Engineer: The target is an NlpC/P60 domain-containing protein, possibly just one domain of it. The site combines loop residues with a short helical stretch, and the binder is a 66-residue minibinder.

Target sequence: MSWNKNKASSYARWHAGSSSSDNCAMFVRHAIEAGGLNIGRTGEAKDYGSLLESAGFRSISSGETPQEGDVVVIQPYPGGRPEGHMAIFDGTNWFSDFQQRDMWGGPGYRSHKPPYIIYRKD

Starting binder: QEFSGAEFDRFLERLERVFEQTESDEVLLAEYLRTLPLFSSPEQREALKAVYIDLMKEREARRRAQ

This is the structural model for those sequences.
Amino acid sequence: MSWNKNKASSYARWHAGSSSSDNCAMFVRHAIEAGGLNIGRTGEAKDYGSLLESAGFRSISSGETPQEGDVVVIQPYPGGRPEGHMAIFDGTNWFSDFQQRDMWGGPGYRSHKPPYIIYRKD
Amino acid sequence: QEFSGAEFDRFLERLERVFEQTESDEVLLAEYLRTLPLFSSPEQREALKAVYIDLMKEREARRRAQ
């Protein structure tokens, strides 16, 4: 059962659109599936932590340098989308359903910095 | 009006693009003031304000670094 973080991150880089389409959780799930893992699904990005852990991802310490294949789960901020946000790292950039400027994905998350957890499977 | 979180995110991204396209504080303020009345949600109005304030802080930091 090998997790292929390069295939997952390459899927994300190849398939990301030019802007958000409200499908971040589905997009990241599909990238993880391209890497060889079926993590199941739930309704909202903010709730994916337990599914990632069940698939063998572990949380990493806040502030650790991201590595290829890492997945961030970000909680919602007031006024923004209630489902929160997810993205996957390719070693250089974070991707949701679009290539993001940083881990936060947009100015709302960047300004609010809500709780987040980065998950890693070696 | 009441906008979905996704629609609201796009308005925030638009404000950020204005910030990147010009160094004019007046143009950025005008976009913020034009955008603000679109939202009836107090939470969205506060989030928009927070983003505008952060962009102004970033502008000052960039000017200081020059």

How do they meet?

Analyst: The structures and binding verdicts here all come from computation, not from experiments. The binder's first helix offers D9, E16 and E20 to target arginines R81, R101 and R110. Its third helix lies against target P78, G79, P107 and S111. Each step edits the parent sequence, meaning the best binder so far.

Engineer: Take L12Y and A50E together, written L12→Y/A50→E. L12, in the first helix, grazes target Y77, P107 and G108, and A50, in the third, grazes target S111. Does the pair help, hurt or do nothing?

Analyst: It hurts predicted binding badly, leaving no reliable bound arrangement. Tyrosine may crowd the interface, or the new negative charge may be unwelcome, but this step cannot separate them.

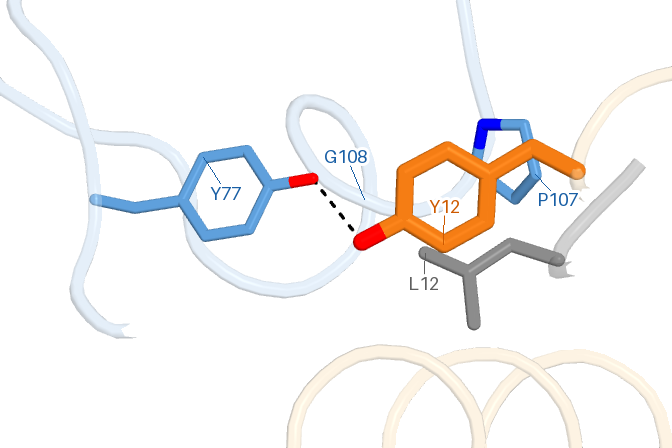
L12→Y near target Y77, P107 and G108, with the old side chain gray, the new one orange and target residues blue. Throughout, dashed lines are the polar contacts of just the one model drawn; the text counts only contacts that most of the models share.

Engineer: A47, in the third helix, lightly touches target Y77, P78 and H112. Is binding enhanced by A47→R?

Analyst: No, it is predicted to be greatly diminished, with no convincing placement of the binder. Alanine probably occupies a space too tight for arginine.

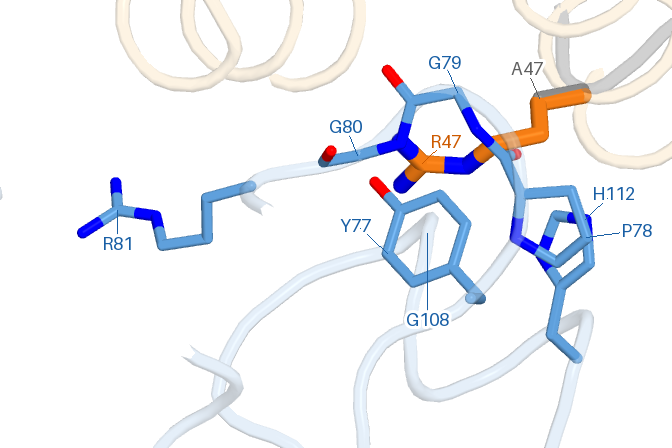
A47→R laid onto the parent's pose, near target Y77, P78 and H112.

Engineer: V51, a turn further along, rests on target P107. Which binds more tightly, V51→H or the parent sequence?

Analyst: The parent sequence, by a wide predicted margin. The variant has no dependable docking position. A compact, nonpolar valine likely suits the proline ring better than a larger, polar histidine.

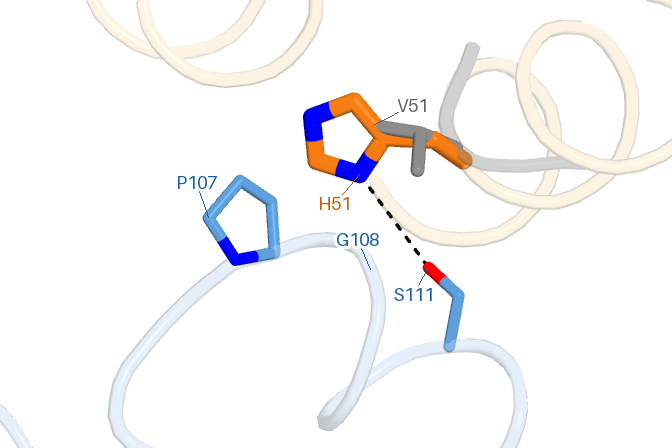
V51→H beside target P107, G108 and S111.

Engineer: G5, early in the first helix, skims target G80 and R81. After G5→H, is binding more or less avid?

Analyst: More avid, the prediction suggests. H5 hydrogen-bonds to the backbone of target G80 and lies against G80, R81 and P82. That added grip on the loop seems to outweigh the lost hydrogen bonds from binder D9 to target Y77 and binder Q44 to target G79. This becomes the parent sequence.

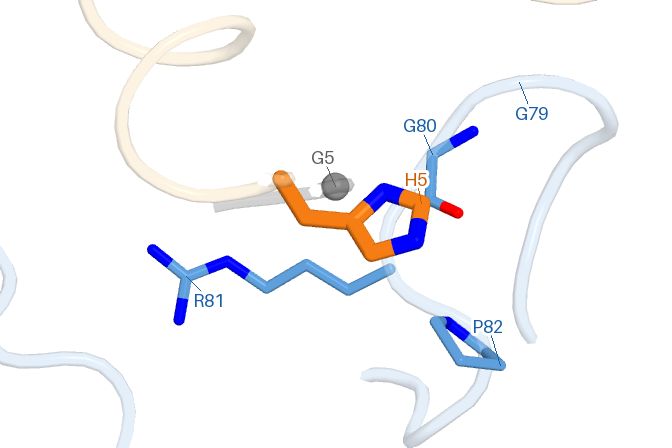
G5→H beside target G79, G80, R81 and P82.

Engineer: D9 forms a salt bridge with target R81, and A47 still just brushes target Y77, P78 and H112. How does D9→E/A47→S rate?

Analyst: It helps predicted binding, and both edits carry forward. E9 keeps the salt bridge, hydrogen-bonds to target Y77 and the R81 backbone, and nestles against Y77, G80 and R81. S47 hydrogen-bonds to target H112 and the P78 backbone. Elsewhere, binder A6 meets target R81, binder H5 bonds to the target's G79 backbone, and binder R10 pairs with target D22. Glutamate's extra reach and serine's small hydroxyl are both plausible causes, but neither is isolated.

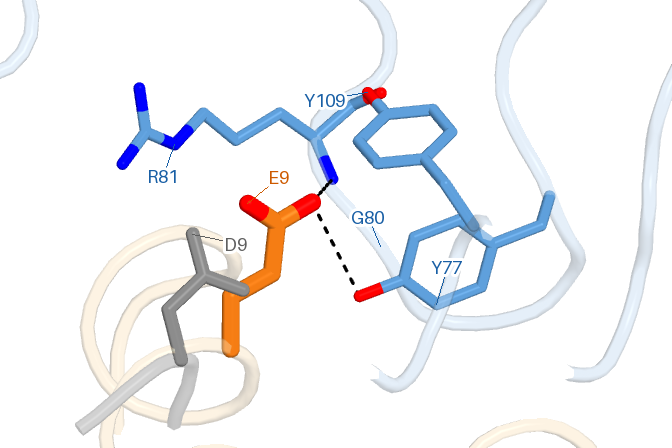
D9→E beside target Y77, G80, R81 and Y109.

Engineer: H5 now bonds to the backbone of target G79 and G80 and leans on G80 through P82, while A50 only grazes target S111 and H112. Does H5→G/A50→K enhance binding?

Analyst: Yes, predicted binding is enhanced, making this the parent sequence. G5 gives up most of the loop contact, but K50 lies against target S111 and H112. Binder F8 gains target Y77, and binder E9 switches its hydrogen bond from target Y77 to Y109. Binder E13 and E20 loosen from target P107 and R101, respectively. Lysine's long chain may supply useful packing, though the paired edits leave that uncertain.

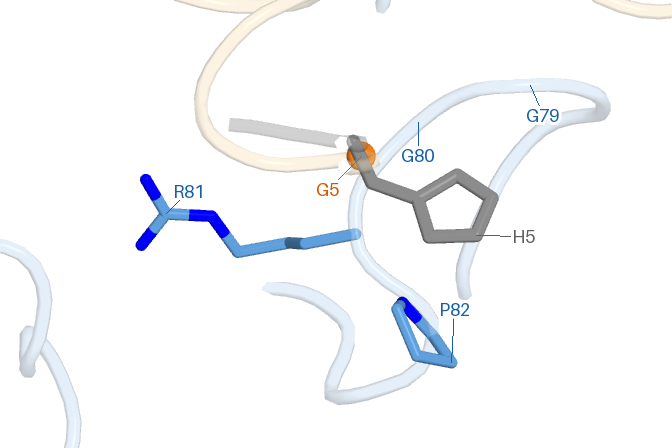
H5→G beside target G79, G80, R81 and P82.

Engineer: E16, in the first helix, makes salt bridges with target R101 and R110 and touches P107. Compare E16→F with the parent sequence: which holds tighter?

Analyst: The parent sequence is predicted to. F16 rests on target R101 and P107, but the salt bridges disappear. Ring packing apparently cannot replace a negative charge beside these arginines.

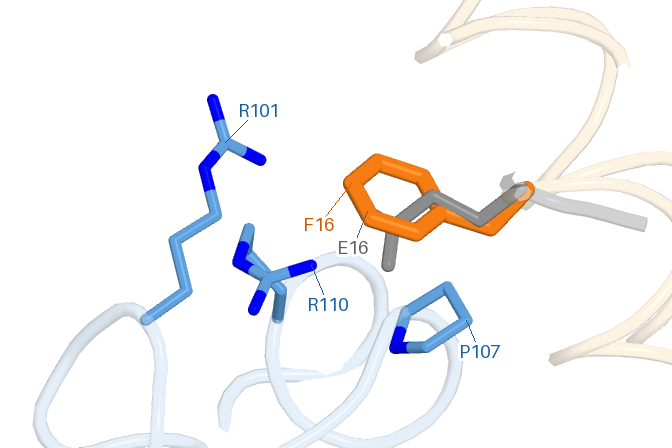
E16→F among target R101, P107 and R110.

Engineer: S47 hydrogen-bonds to target H112 and the P78 backbone. Does S47→K make the binder more or less avid?

Analyst: Far less avid in the prediction, which finds no trustworthy complex. Lysine removes the hydroxyl and, like arginine, is probably too long for the space.

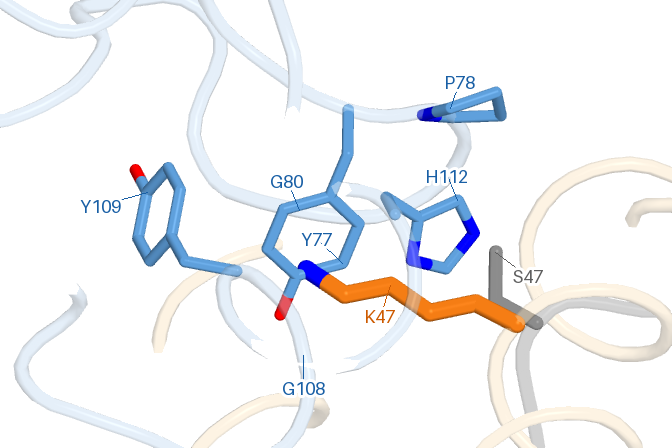
S47→K laid onto the parent's pose, near target Y77, P78, G108 and H112.

Engineer: R10, in the first helix, forms a salt bridge with target D22 but sits near the like charge of target R81. Is R10→K helpful, harmful or neutral?

Analyst: Neutral for predicted binding, so R10 stays. K10 hydrogen-bonds to the backbone of target S20 instead, and binder E20 regains target R101. Binder F8 loses target Y77, and binder E9 loses target Y109. These changes may offset one another, and none of the lost contacts looks indispensable.

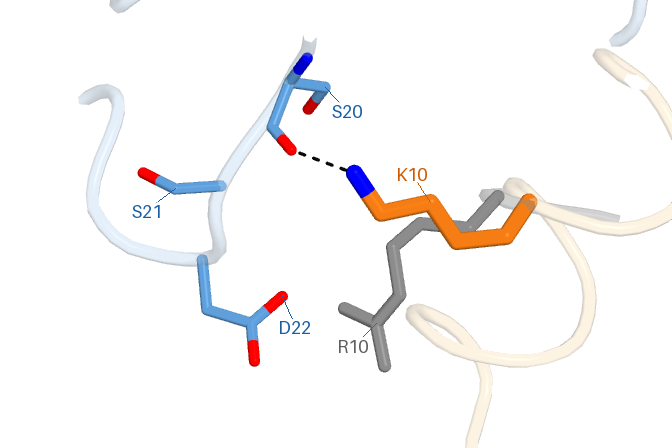
R10→K near target S20, S21 and D22.

Engineer: S47 bonds to target P78 and H112, and D54, further along the third helix, hydrogen-bonds to target S111. Does S47→K/D54→A improve binding?

Analyst: No, modelled binding falls sharply, without a credible bound structure. S47→K does that alone, so we learn little about D54, except that alanine there offers no rescue.

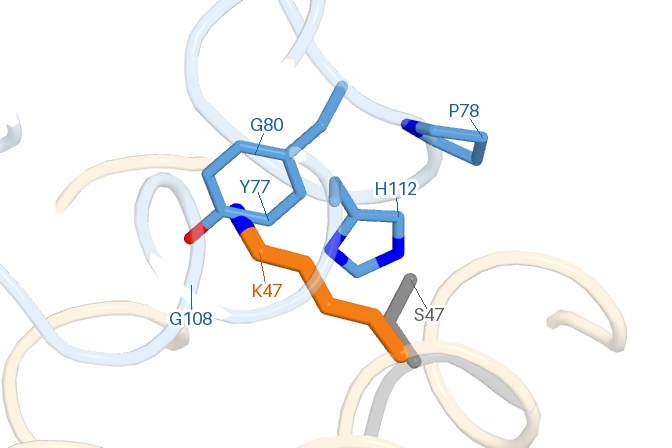
S47→K, from the paired edit, laid onto the parent's pose near target Y77, P78 and H112.

Engineer: G5 skims target G79 through R81, and S47 has its bonds to target P78 and H112. Which binds more tightly, G5→P/S47→A or the parent sequence?

Analyst: The prediction strongly favors the parent sequence. P5 presses against target G80, R81 and P82, while A47 keeps only faint contact. Losing serine's hydrogen bonds is a plausible cost, but proline's rigid backbone could also disturb the start of the helix.

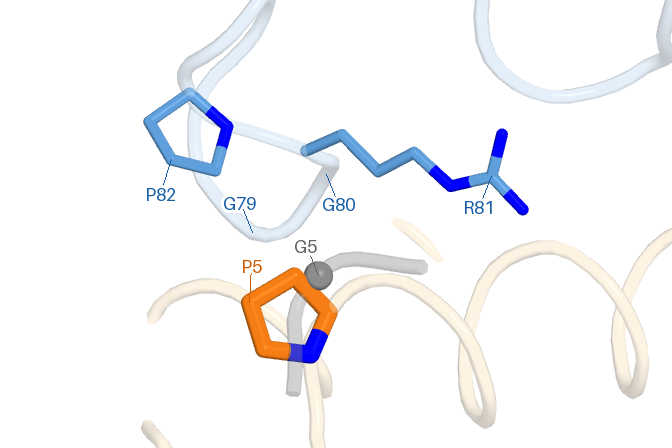
G5→P beside target G79, G80, R81 and P82.

Engineer: With S47→F, an aromatic ring replaces the hydroxyl bonded to target P78 and H112. Is the binder more or less avid?

Analyst: Much less avid, as modelled. F47 contacts target Y77, G108, S111 and H112, but serine's hydrogen bonds are gone, and binder L12 loses target Y77. The ring may wedge the surfaces apart, consistent with the results for arginine and lysine.

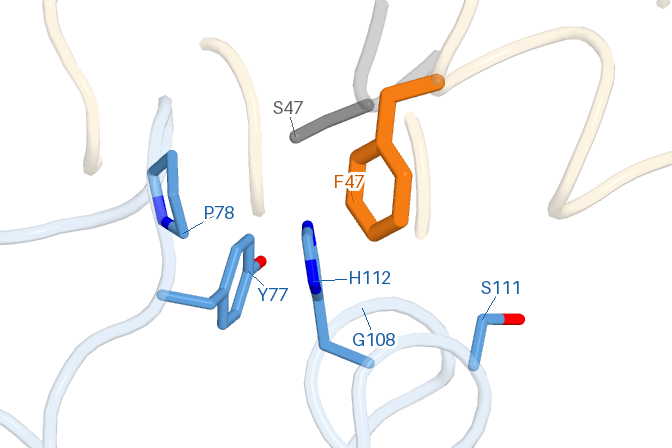
S47→F among target Y77, P78, G108, S111 and H112.

Engineer: In the first helix, F8 lies on target Y77 and G79, and E20 only brushes target R101. How would you rate F8→M/E20→Q?

Analyst: It hurts predicted binding, so the parent sequence stays. M8 keeps target G79 but not Y77, Q20 has no lasting partner, and binder E9 loses target G80 and Y109. The cost could come from removing the ring, the negative charge near target R101, or both.

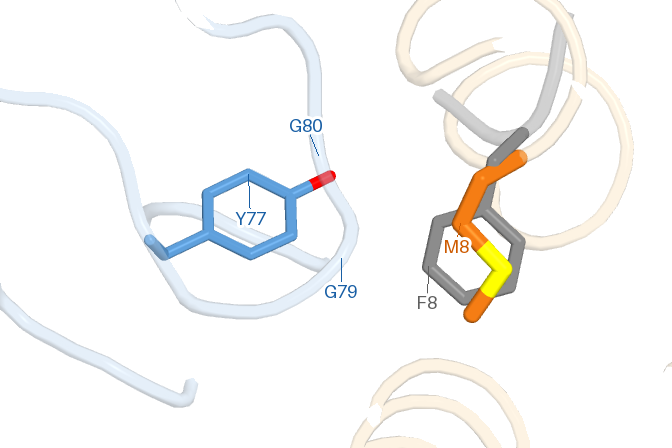
F8→M beside target Y77, G79 and G80.

Engineer: E43, in the third helix, rests against target P78. Is binding enhanced by E43→A?

Analyst: No, it is predicted to be essentially unaltered, and E43 is retained. Alanine still touches target P78, suggesting that this contact needs neither charge nor length.

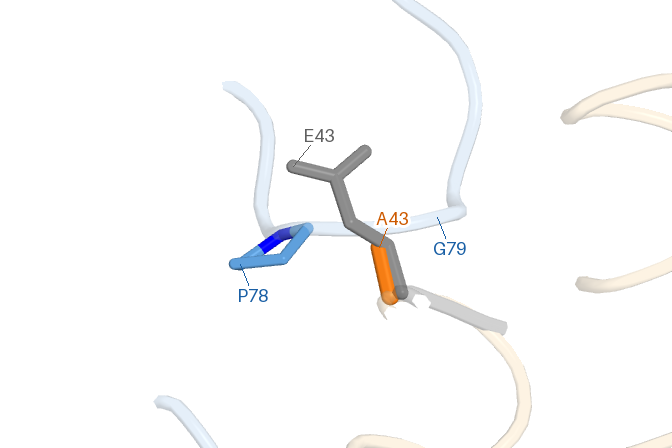
E43→A beside target P78 and G79.

Engineer: E9 sits against target Y77, G80, R81 and Y109, with a salt bridge to R81 and hydrogen bonds to its backbone and to Y109. Between E9→Y and the parent sequence, which binds more tightly?

Analyst: The parent sequence, with a large predicted advantage. Y9 abandons that network, bonding instead to the backbone of target G105 and touching G106. A bulky, neutral ring seems a poor substitute for a carboxylate at target R81.

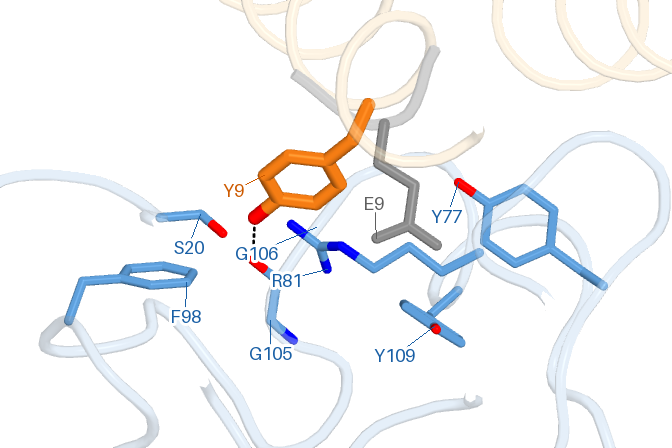
E9→Y near target Y77, R81, G105, G106 and Y109.

Engineer: G5 lightly touches target G79 through R81, and E20 grazes target R101. After G5→D/E20→Q, does avidity rise or fall?

Analyst: It falls in the prediction. D5 lies against target G80, R81 and P82 without forming a salt bridge, and Q20 again lacks a stable contact. E20→Q appears in both this pair and F8→M/E20→Q, which casts suspicion on it, but it is never tried alone.

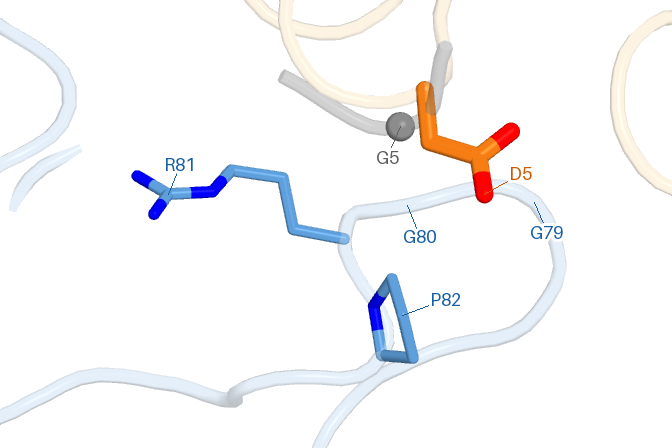
G5→D beside target G79, G80, R81 and P82.

Engineer: F8 rests on target Y77 and G79, while E13, also in the first helix, skims target F98 and P107. Does F8→Y/E13→R help, hurt or make no difference?

Analyst: It hurts predicted binding. Y8 retains only target G79, and R13 settles against target F98. Binder L12 loses target Y77, and binder R62 approaches the like charge of target R101. The new hydroxyl may disturb packing, or extra positive charge may suit this arginine-rich site poorly. The contacts do not settle which.

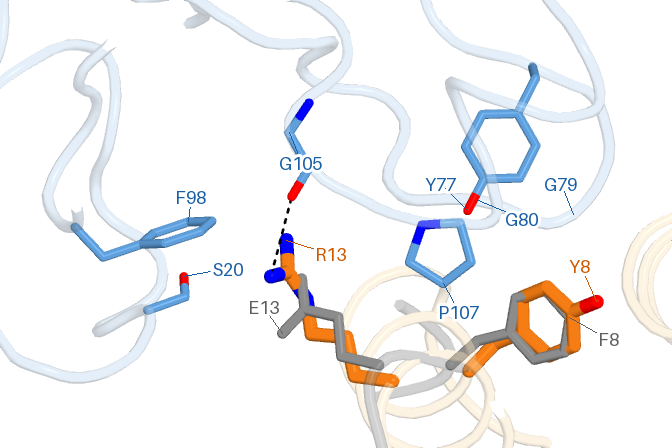
F8→Y/E13→R near target Y77, G79, F98 and P107.

Engineer: Which design comes out best overall?

Analyst: The parent sequence reached with H5→G/A50→K. Position 5 is back to glycine, so the net change is D9→E/A47→S/A50→K. It is predicted to bind far better than the start, with a confidently modelled interface.

Final binder: QEFSGAEFERFLERLERVFEQTESDEVLLAEYLRTLPLFSSPEQRESLKKVYIDLMKEREARRRAQ

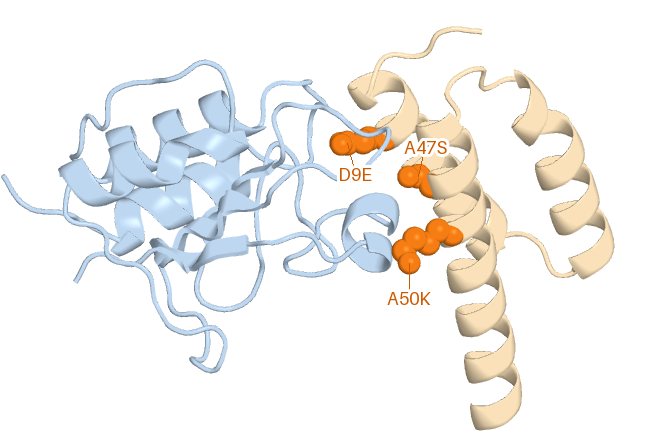
The final complex, with the target pale blue, the binder pale orange and side chains that differ from the start as orange spheres.

Engineer: So what does this target want from a binder?

Analyst: On the binder's first helix, the predictions favor glutamate at 9, reaching target R81 and the nearby tyrosines, and glutamate at 16, pairing with target R101 and R110. On the third helix, they favor a small hydrogen-bonding serine at 47, by target P78 and H112, and a compact nonpolar valine at 51, against target P107.

Binder K50 on target S111 and H112, binder F8 and L12 on target Y77, and binder E20 near target R101 look worth keeping, though that evidence comes from paired edits. Binder Q44 and D54 add hydrogen bonds of unknown worth. Binder position 10 tolerates lysine, 43 tolerates alanine, and 5 can be glycine or histidine, depending on context.

Above all, the predictions argue against bulk at binder position 47, histidine at 51, and aromatic rings in place of the glutamates at 9 and 16.